A binder for this site on a bacterial NADPH-dependent FMN reductase faces a mixed chemical problem. Aromatic rings and prolines offer nonpolar surface to cover, but they lie among arginines, a histidine and exposed loop backbone, polar groups that are costly to bury without a partner.

Target sequence: MTSTSQPFIVGLGGTLRANSSTERALRFCLRSVEEQGGRTRLFSAEDIDLPMYAPHELERTPRALDLVKSLRDADAVVVGSPGYHGAVSGLVKNALDYIEDLREDPRVYLDNTPWGCISCAYGWQAAVGTLTQLRSIGHALRAWPTPLGVAINSADPIWDPSGELADTDQGKAVANQLELLATQVLAFAQTNRE

Starting minibinder, 70 residues: SDKEIVEYVFEWILVDIQILGDLYGDEELAEELKEYAREEFANVSGKDAWKVWFRLLRLSHRAFLERARR

Predicted complex (target, then binder):
């Protein structure tokens, strides 16, 4: 009982445009995390507009330091990326490269850290392909991808005019998946901390 | 359904093990771990599938790291 503080879940991803589909999906997932008792921080848009990662550069911008510190403290991570040209976006990948700064930490990279994946792409093959790449990146960072990943096909009209998940079969399905992803991420974070 | 949950989780653990095999350049260990996963999922209920997955993923990460260190 007293050993279980509030788990800290870091969300990371999106595009440089505010309120992208990827960012909205991340916000929905993290809201669900908070409703289930977790604490969250989201890094999106300008928060991940970072210099190209340079491993030998000793100086880091305040944004990069903030990101790396939050990832160091995270009990789990949820990553969301659009699919561009058969891969995760350069923006998201560059932000993830900053995890190399944790290479000599007691917890190397994201060792033993649950890793939730969200992809947004046009067409199911692109969305699933991007999701699989996010899982591969997680494994390379020694993270543990959750069994559920959420692939979002941008061809489906899942957002209403207000920017919330639409009250349609497709929107409800995505909402259920994002809620389940939040549940898995929290459950594994709590189990791992015990 | 229970069977569908087990199949879903099982398919992803095989993908995860193969990703690790590729990352570490160790196909022999990947095949050993996939066979072990098949054995562990043979009689698993949907309720327990997530726990078996978690244990196998932890085991697999540890196995690949330990073998690479040698």
């Amino acid at each position: 009982m007293t050993s279980t503080s509030q788990p800290f879940i870091v969300g990371l991803g999106g595009t440089l445009r505010a309120n992208s589909s990827t960012e909205r999906a991340l916000r929905f997932c993290l809201r669900s995390v908070e409703e289930q008792g977790g604490r969250t921080r989201l890094f999106s848009a300008e928060d991940i507009d970072l210099p190209m990662y340079a491993p030998h550069e000793l100086e880091r911008t305040p944004r990069a330091l903030d990101l790396v510190k939050s990832l160091r403290d995270a009990d789990a991570v949820v990553v969301g990326s659009p699919g561009y040209h058969g891969a995760v976006s350069g923006l998201v990948k560059n932000a993830l490269d900053y995890i190399e700064d944790l290479r000599e930490d007691p917890r190397v990279y994201l060792d033993n850290t649950p890793w939730g994946c969200i992809s947004c792409a046009y067409g199911w093959q692109a969305a699933v392909g991007t999701l699989t790449q996010l899982r591969s990146i997680g494994h390379a960072l020694r993270a543990w991808p959750t069994p559920l990943g959420v692939a979002i096909n941008s061809a489906d009209p899942i957002w209403d005019p207000s920017g919330e998940l639409a009250d349609t079969d497709q929107g409800k399905a995505v909402a259920n998946q994002l809620e389940l992803l939040a549940t898995q991420v929290l459950a594994f974070a709590q189990t791992n901390r015990e | 359904s229970d069977k569908e949950i087990v199949e879903y989780v099982f398919e992803w653990i095989l993908v995860d093990i193969q990703i690790l095999g590729d990352l570490y350049g160790d196909e022999e260990l990947a095949e050993e771990l996939k066979e072990y996963a098949r054995e562990e999922f043979a009689n698993v209920s949907g309720k327990d599938a997530w726990k078996v997955w978690f244990r196998l993923l932890r085991l697999s990460h540890r196995a690949f790291l330990e073998r690479a260190r040698r």

All structures and changes in binding here come from computation, not measurement. The binder meets the site with helices 1 and 3. Below, residues numbered up to 70 are the binder's, and those above 100 are the target's. Each variant is built on, and compared with, the best design so far.

## Variant 1: Branching on both helices

Is L23V+F54I likely to strengthen binding?

Prediction: No, it probably weakens it.

On helix 1, Leu23 touches the target's His139 and Ala140, while the shorter valine reaches only Ala140. On helix 3, Ile54 keeps Phe188 but gives up Trp144 and Thr191. New contacts from Trp50 to Phe188 and Arg58 to Asn192 apparently cannot compensate.

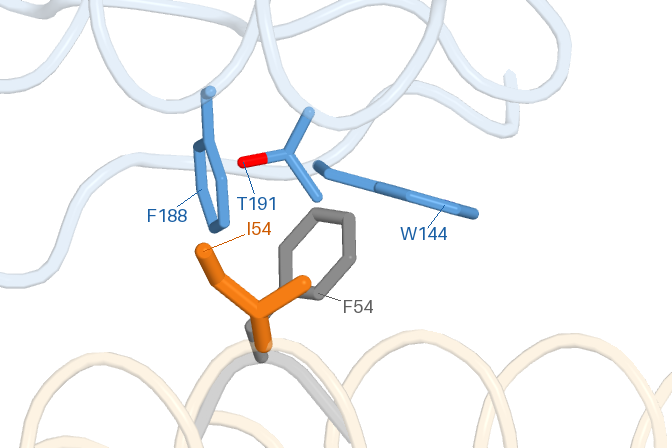
F54I beside Trp144, Phe188 and Thr191, with the old side chain gray, the new one orange and target residues blue. Here and below, any dashes link polar atoms that lie close in one sampled model; the text follows the consensus of the predictions, so the two can differ.

## Variant 2: A longer acid

Does D16E+L23F make a better, worse or equivalent binder?

Prediction: A worse binder.

Glu16 preserves aspartate's salt bridge to Arg135 and hydrogen bond to His139. Phe23, though larger than leucine, loses His139, so shape may matter more than bulk. Glutamate's extra flexibility could also cost something.

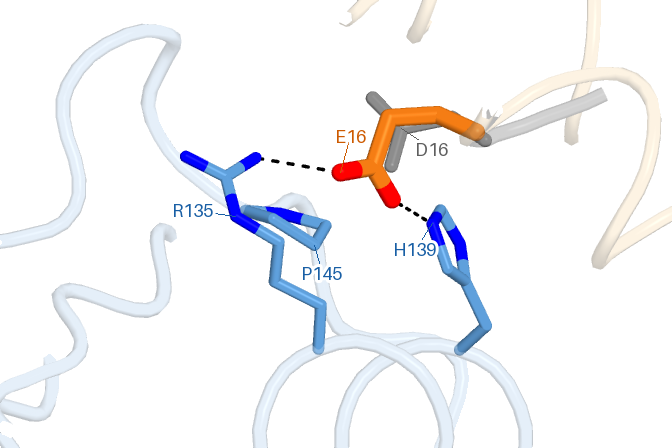
D16E with the target's Arg135, His139 and Pro145.

## Variant 3: Rings for leucines

True or false: L23Y+L57F would favor binding.

Prediction: False; it would strongly disfavor binding.

Leu23 lies against His139 and Ala140, and Leu57 against Trp144. Rigid rings might crowd these spots, but the variant cannot be placed reliably on the target, so that remains a guess.

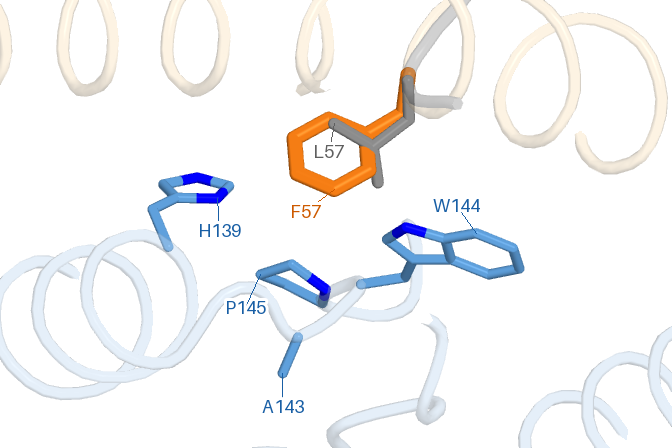
L57F near the target's His139, Trp144 and Pro145.

## Variant 4: Two polar positions

Is D16S+H61L a favorable change?

Prediction: No, highly unfavorable.

Asp16 and His61 hydrogen-bond to His139 from separate helices, and Asp16 also pairs with Arg135. No dependable complex emerges, plausibly because serine lacks the charge and leucine's side chain cannot hydrogen-bond.

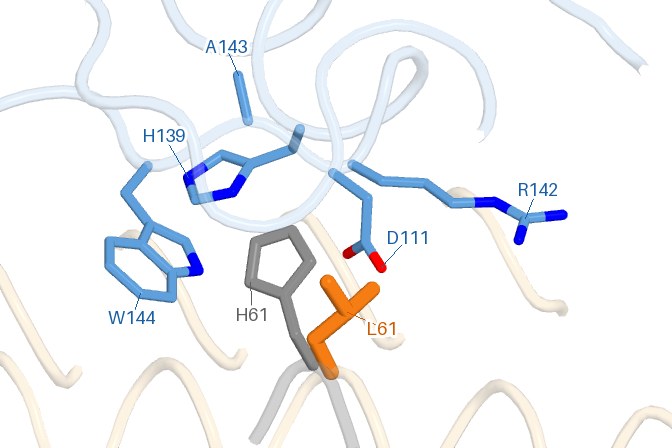
H61L among the target's His139, Arg142, Ala143 and Trp144.

## Variant 5: Leucine and tyrosine on helix 1

Would ordering D16L+L23Y give you a better binder?

Prediction: No, a far worse one.

The binding geometry is again uncertain. Leucine cannot replace Asp16's polar bonds to Arg135 and His139, a likely penalty, though Tyr23 may share the blame.

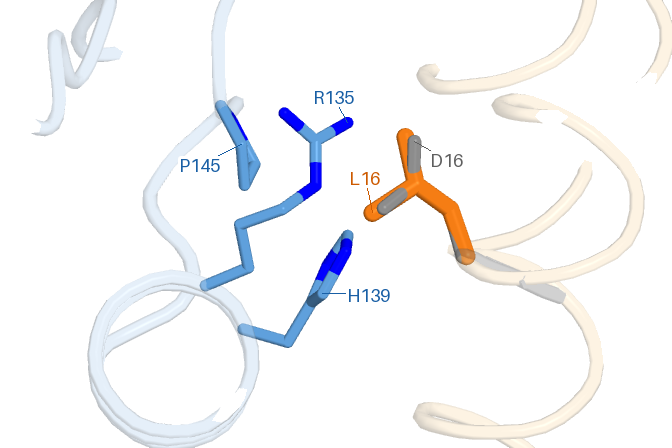
D16L near Arg135, His139 and Pro145, with the variant overlaid on the earlier design's pose.

## Variant 6: Exchanging two rings

Good or bad for binding: W12K+H61L?

Prediction: Bad.

Trp12 rests against Arg135, whereas Lys12 only grazes it and Pro147, bringing like charges together. Leu61 still touches Arg142 and Trp144 but forfeits histidine's hydrogen bonds to His139 and the Ala143 backbone. Tyr8 also loses Leu148.

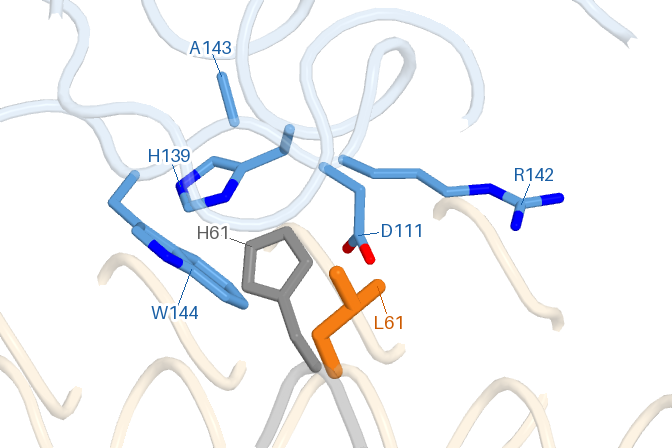
H61L facing the target's His139, Arg142, Ala143 and Trp144.

## Variant 7: Trimming helix 1

Is I19A+L23V likely to strengthen binding?

Prediction: No, it probably weakens it.

Ala19 keeps Ser136 and Val23 keeps Ala140, but neither reaches His139 as the longer originals do. Covering that histidine appears to matter.

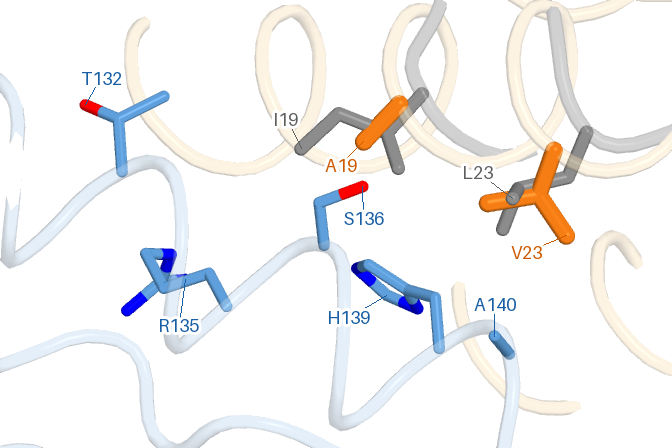
I19A+L23V across from the target's Ser136, His139 and Ala140.

## Variant 8: One turn apart

Is F54L+R58K better, worse or equivalent?

Prediction: Equivalent.

Leu54 holds Trp144 and Thr191 but releases Phe188, and Lys58 leans on Trp144 as arginine does. Trp50 picks up Phe188 and Tyr8 gains Pro147, perhaps balancing the loss. Neither replacement is kept.

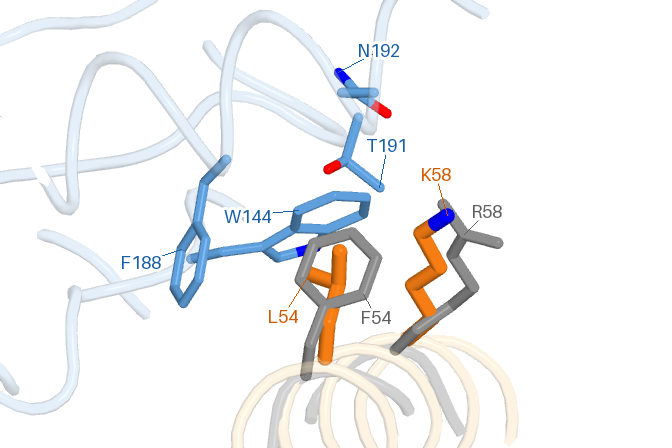
F54L+R58K beside the target's Trp144, Phe188, Thr191 and Asn192.

## Variant 9: One smaller, one larger

True or false: W12S+L20Y would favor binding.

Prediction: False; binding would suffer greatly.

Serine removes the broad ring lying on Arg135, while tyrosine adds bulk where Leu20 meets His139. Without a trustworthy model of the complex, the cause stays unresolved.

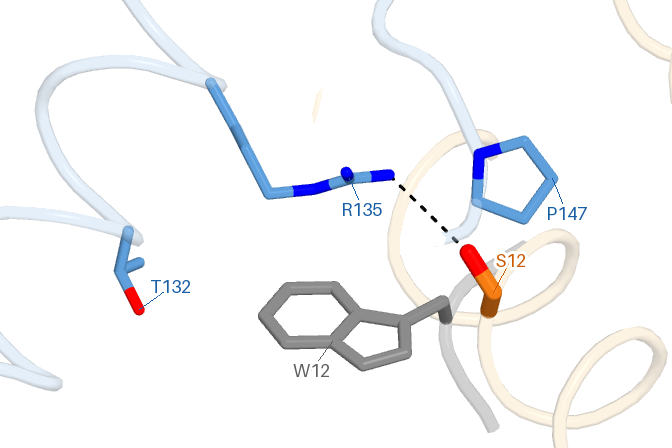
W12S near the target's Thr132, Arg135 and Pro147.

## Variant 10: Two tyrosines

Would you call W12Y+L23Y favorable?

Prediction: No, unfavorable.

Tyr12 maintains tryptophan's contact with Arg135, but Tyr8 slips off Leu148. Tyr23 retains only Ala140, repeating the loss of His139 seen with valine and phenylalanine.

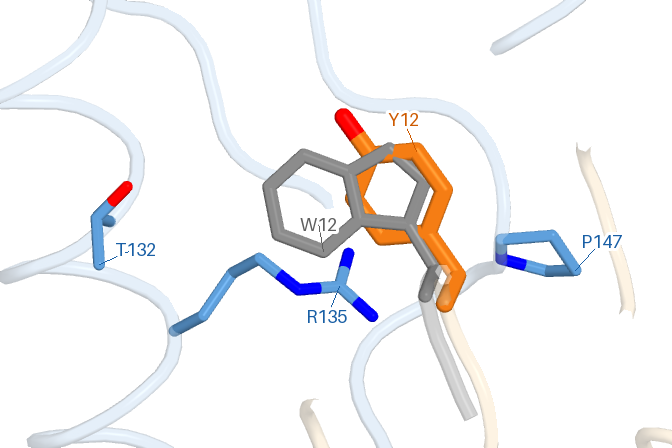
W12Y with the target's Thr132, Arg135 and Pro147.

## Variant 11: A hydroxyl and an amine

Would ordering I19T+W53K get you a better binder?

Prediction: No, a worse one.

Thr19 keeps Ser136 and His139. Trp53 spans Pro145, Thr146, Pro147 and Phe188, a largely nonpolar patch that probably suits a charge poorly, and Lys53 merely brushes Pro145. His61 also loses its backbone hydrogen bond, although Tyr8, Trp12 and Trp50 find new contacts.

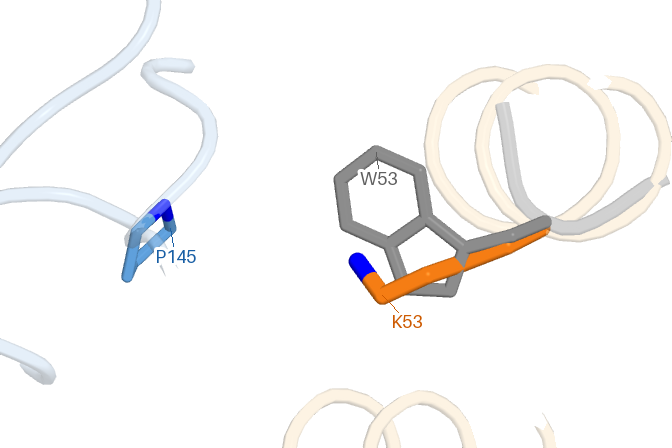
W53K near Pro145, with the old binder overlaid on the new pose.

## Variant 12: Shorter neighbors

Is I19V+L20A good or bad for binding?

Prediction: Very bad.

Ile19 and Leu20 both press against His139. Shortening them may strip away its nonpolar cover, but the modelled arrangement is too uncertain to confirm this.

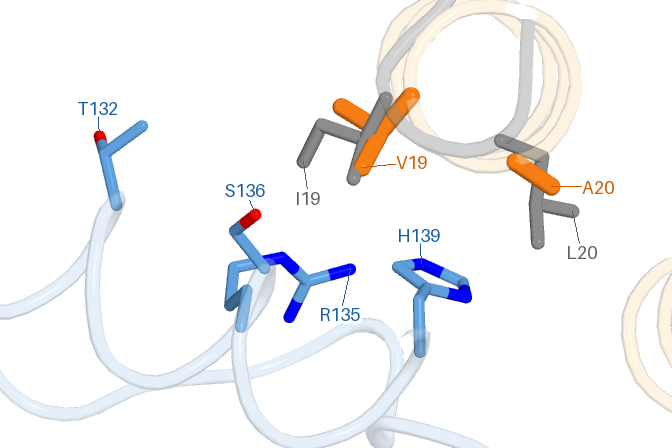
I19V+L20A opposite the target's Arg135, Ser136 and His139.

## Variant 13: An amide and a branch

Is I19N+F54I likely to tighten binding?

Prediction: No, it probably loosens it.

Polar Asn19 loses Ser136 and hardly reaches His139. This time Ile54 keeps all of phenylalanine's partners, which points toward position 19 without proving it responsible.

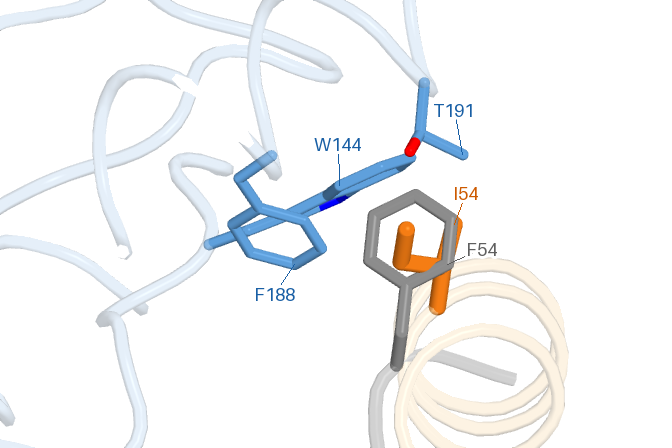
F54I against the target's Trp144, Phe188 and Thr191.

## Variant 14: Like for like on helix 3

Better, worse or equivalent: W53Y+R58K?

Prediction: A far better binder.

Tyr53 still lies against Thr146, Pro147 and Phe188, and adds hydrogen bonds to Arg135 and the Pro145 backbone. A hydroxyl-tipped ring seems well matched to this mixed surface. Nearby, Trp50 trades Pro147 for Ala187 and Phe188, and Phe54 gains Asn192.

Lys58 simply keeps Trp144, so tyrosine is the likelier cause, though neither is tested alone. Both replacements carry forward.

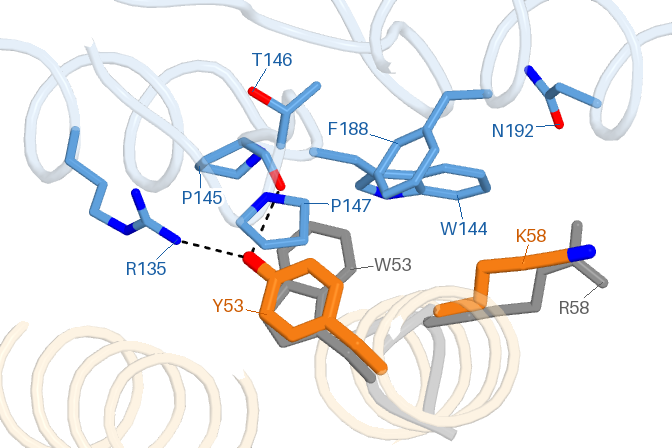
W53Y+R58K with the target's Arg135, Trp144, Pro145, Pro147 and Phe188.

## Variant 15: Early in helix 1

True or false: Y8F+W12T would favor binding.

Prediction: True.

Position 8 sheds its hydroxyl and shifts from Leu148 to Pro147, while the compact Thr12 leaves Arg135 for the same proline. Nonpolar contact around that ring may outweigh Arg62's lost bonds to Asp111 and Asn112. Both replacements are kept.

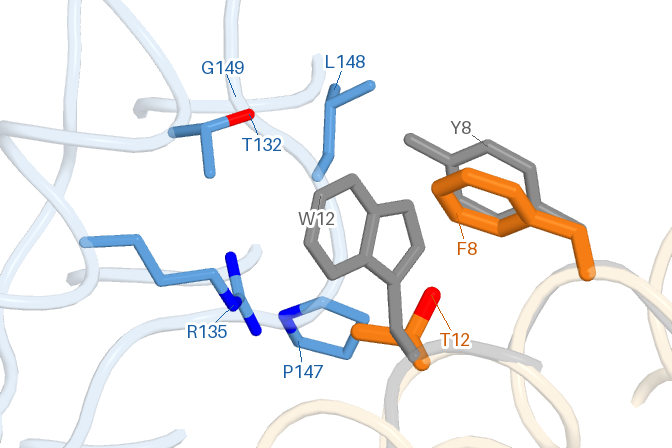
Y8F+W12T near the target's Arg135, Pro147 and Leu148.

## Variant 16: Two methionines

Is W50M+L57M a favorable change?

Prediction: Yes, favorable.

Met50 touches Pro147, Gln184 and Phe188, all of which tryptophan reaches in some models. Met57 keeps leucine's Trp144 and Pro145 and extends to His139. Flexible, unbranched chains may follow this uneven surface more closely. Both join the best design so far.

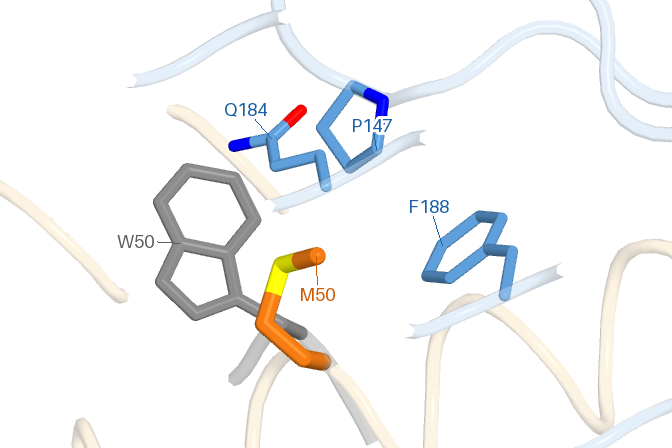
W50M beside the target's Pro147, Gln184 and Phe188.

## Variant 17: Isoleucine and leucine

Would ordering L23I+F54L give you a better binder?

Prediction: No, an equivalent one.

Unlike the earlier replacements for Leu23, isoleucine retains both His139 and Ala140. Leu54 loses Asn192 but holds Trp144, Phe188 and Thr191, apparently preserving enough packing. The pair is not adopted.

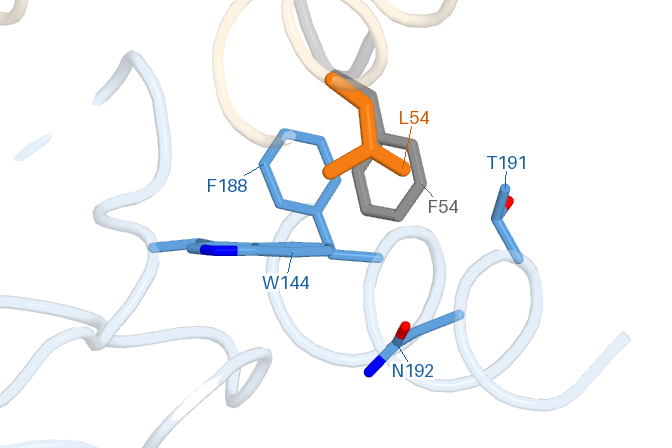
F54L with the target's Trp144, Phe188, Thr191 and Asn192.

## Variant 18: Revisiting 53 and 58

Good or bad for binding: Y53W+K58R?

Prediction: Bad.

Tryptophan covers much the same patch but lacks tyrosine's hydrogen bonds to Arg135 and Pro145, while position 58 touches Trp144 either way. This supports the inference that those bonds matter. Tyr53 and Lys58 stay.

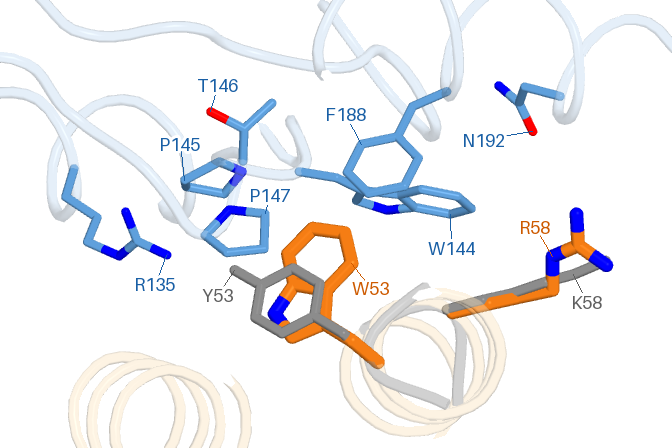
Y53W+K58R among the target's Arg135, Trp144, Pro145, Pro147 and Phe188.

## What this target wants

The best design overall is variant 16, carrying Y8F+W12T+W50M+W53Y+L57M+R58K. It is predicted to bind far better than the start, with a confidently modelled interface.

Final sequence: SDKEIVEFVFETILVDIQILGDLYGDEELAEELKEYAREEFANVSGKDAMKVYFRLMKLSHRAFLERARR

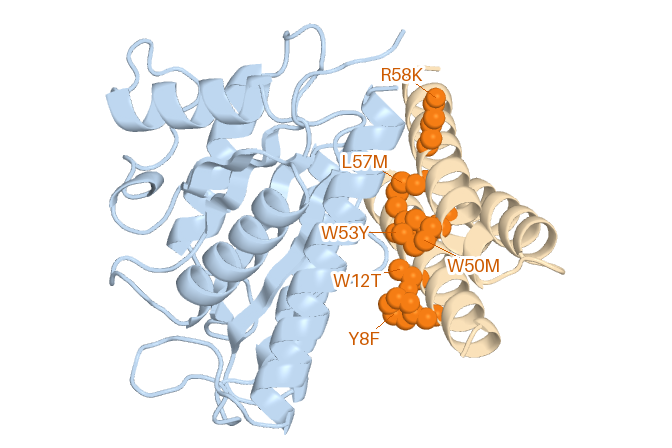
The final complex, with the target pale blue, the binder pale orange and side chains that differ from the start as orange spheres.

The predictions favor surrounding the target's His139. Asp16 and His61 supply hydrogen bonds, Asp16 also pairs with Arg135, and Ile19, Leu20, Leu23 and Met57 provide nonpolar cover.

Along the loop from Trp144 to Leu148, they favor Tyr53, which both packs and hydrogen-bonds, with Phe8, Thr12 and Met50 gathered around Pro147. Position 54 appears to accept phenylalanine or leucine, position 58 lysine or arginine, and position 23 leucine or isoleucine.

Because the replacements come in pairs, individual lessons remain inferences. Still, the predictions argue against removing the polar groups at 16 and 61, shortening 19, 20 or 23, putting rings at 20, 23 or 57, and placing lysine at 12 or 53.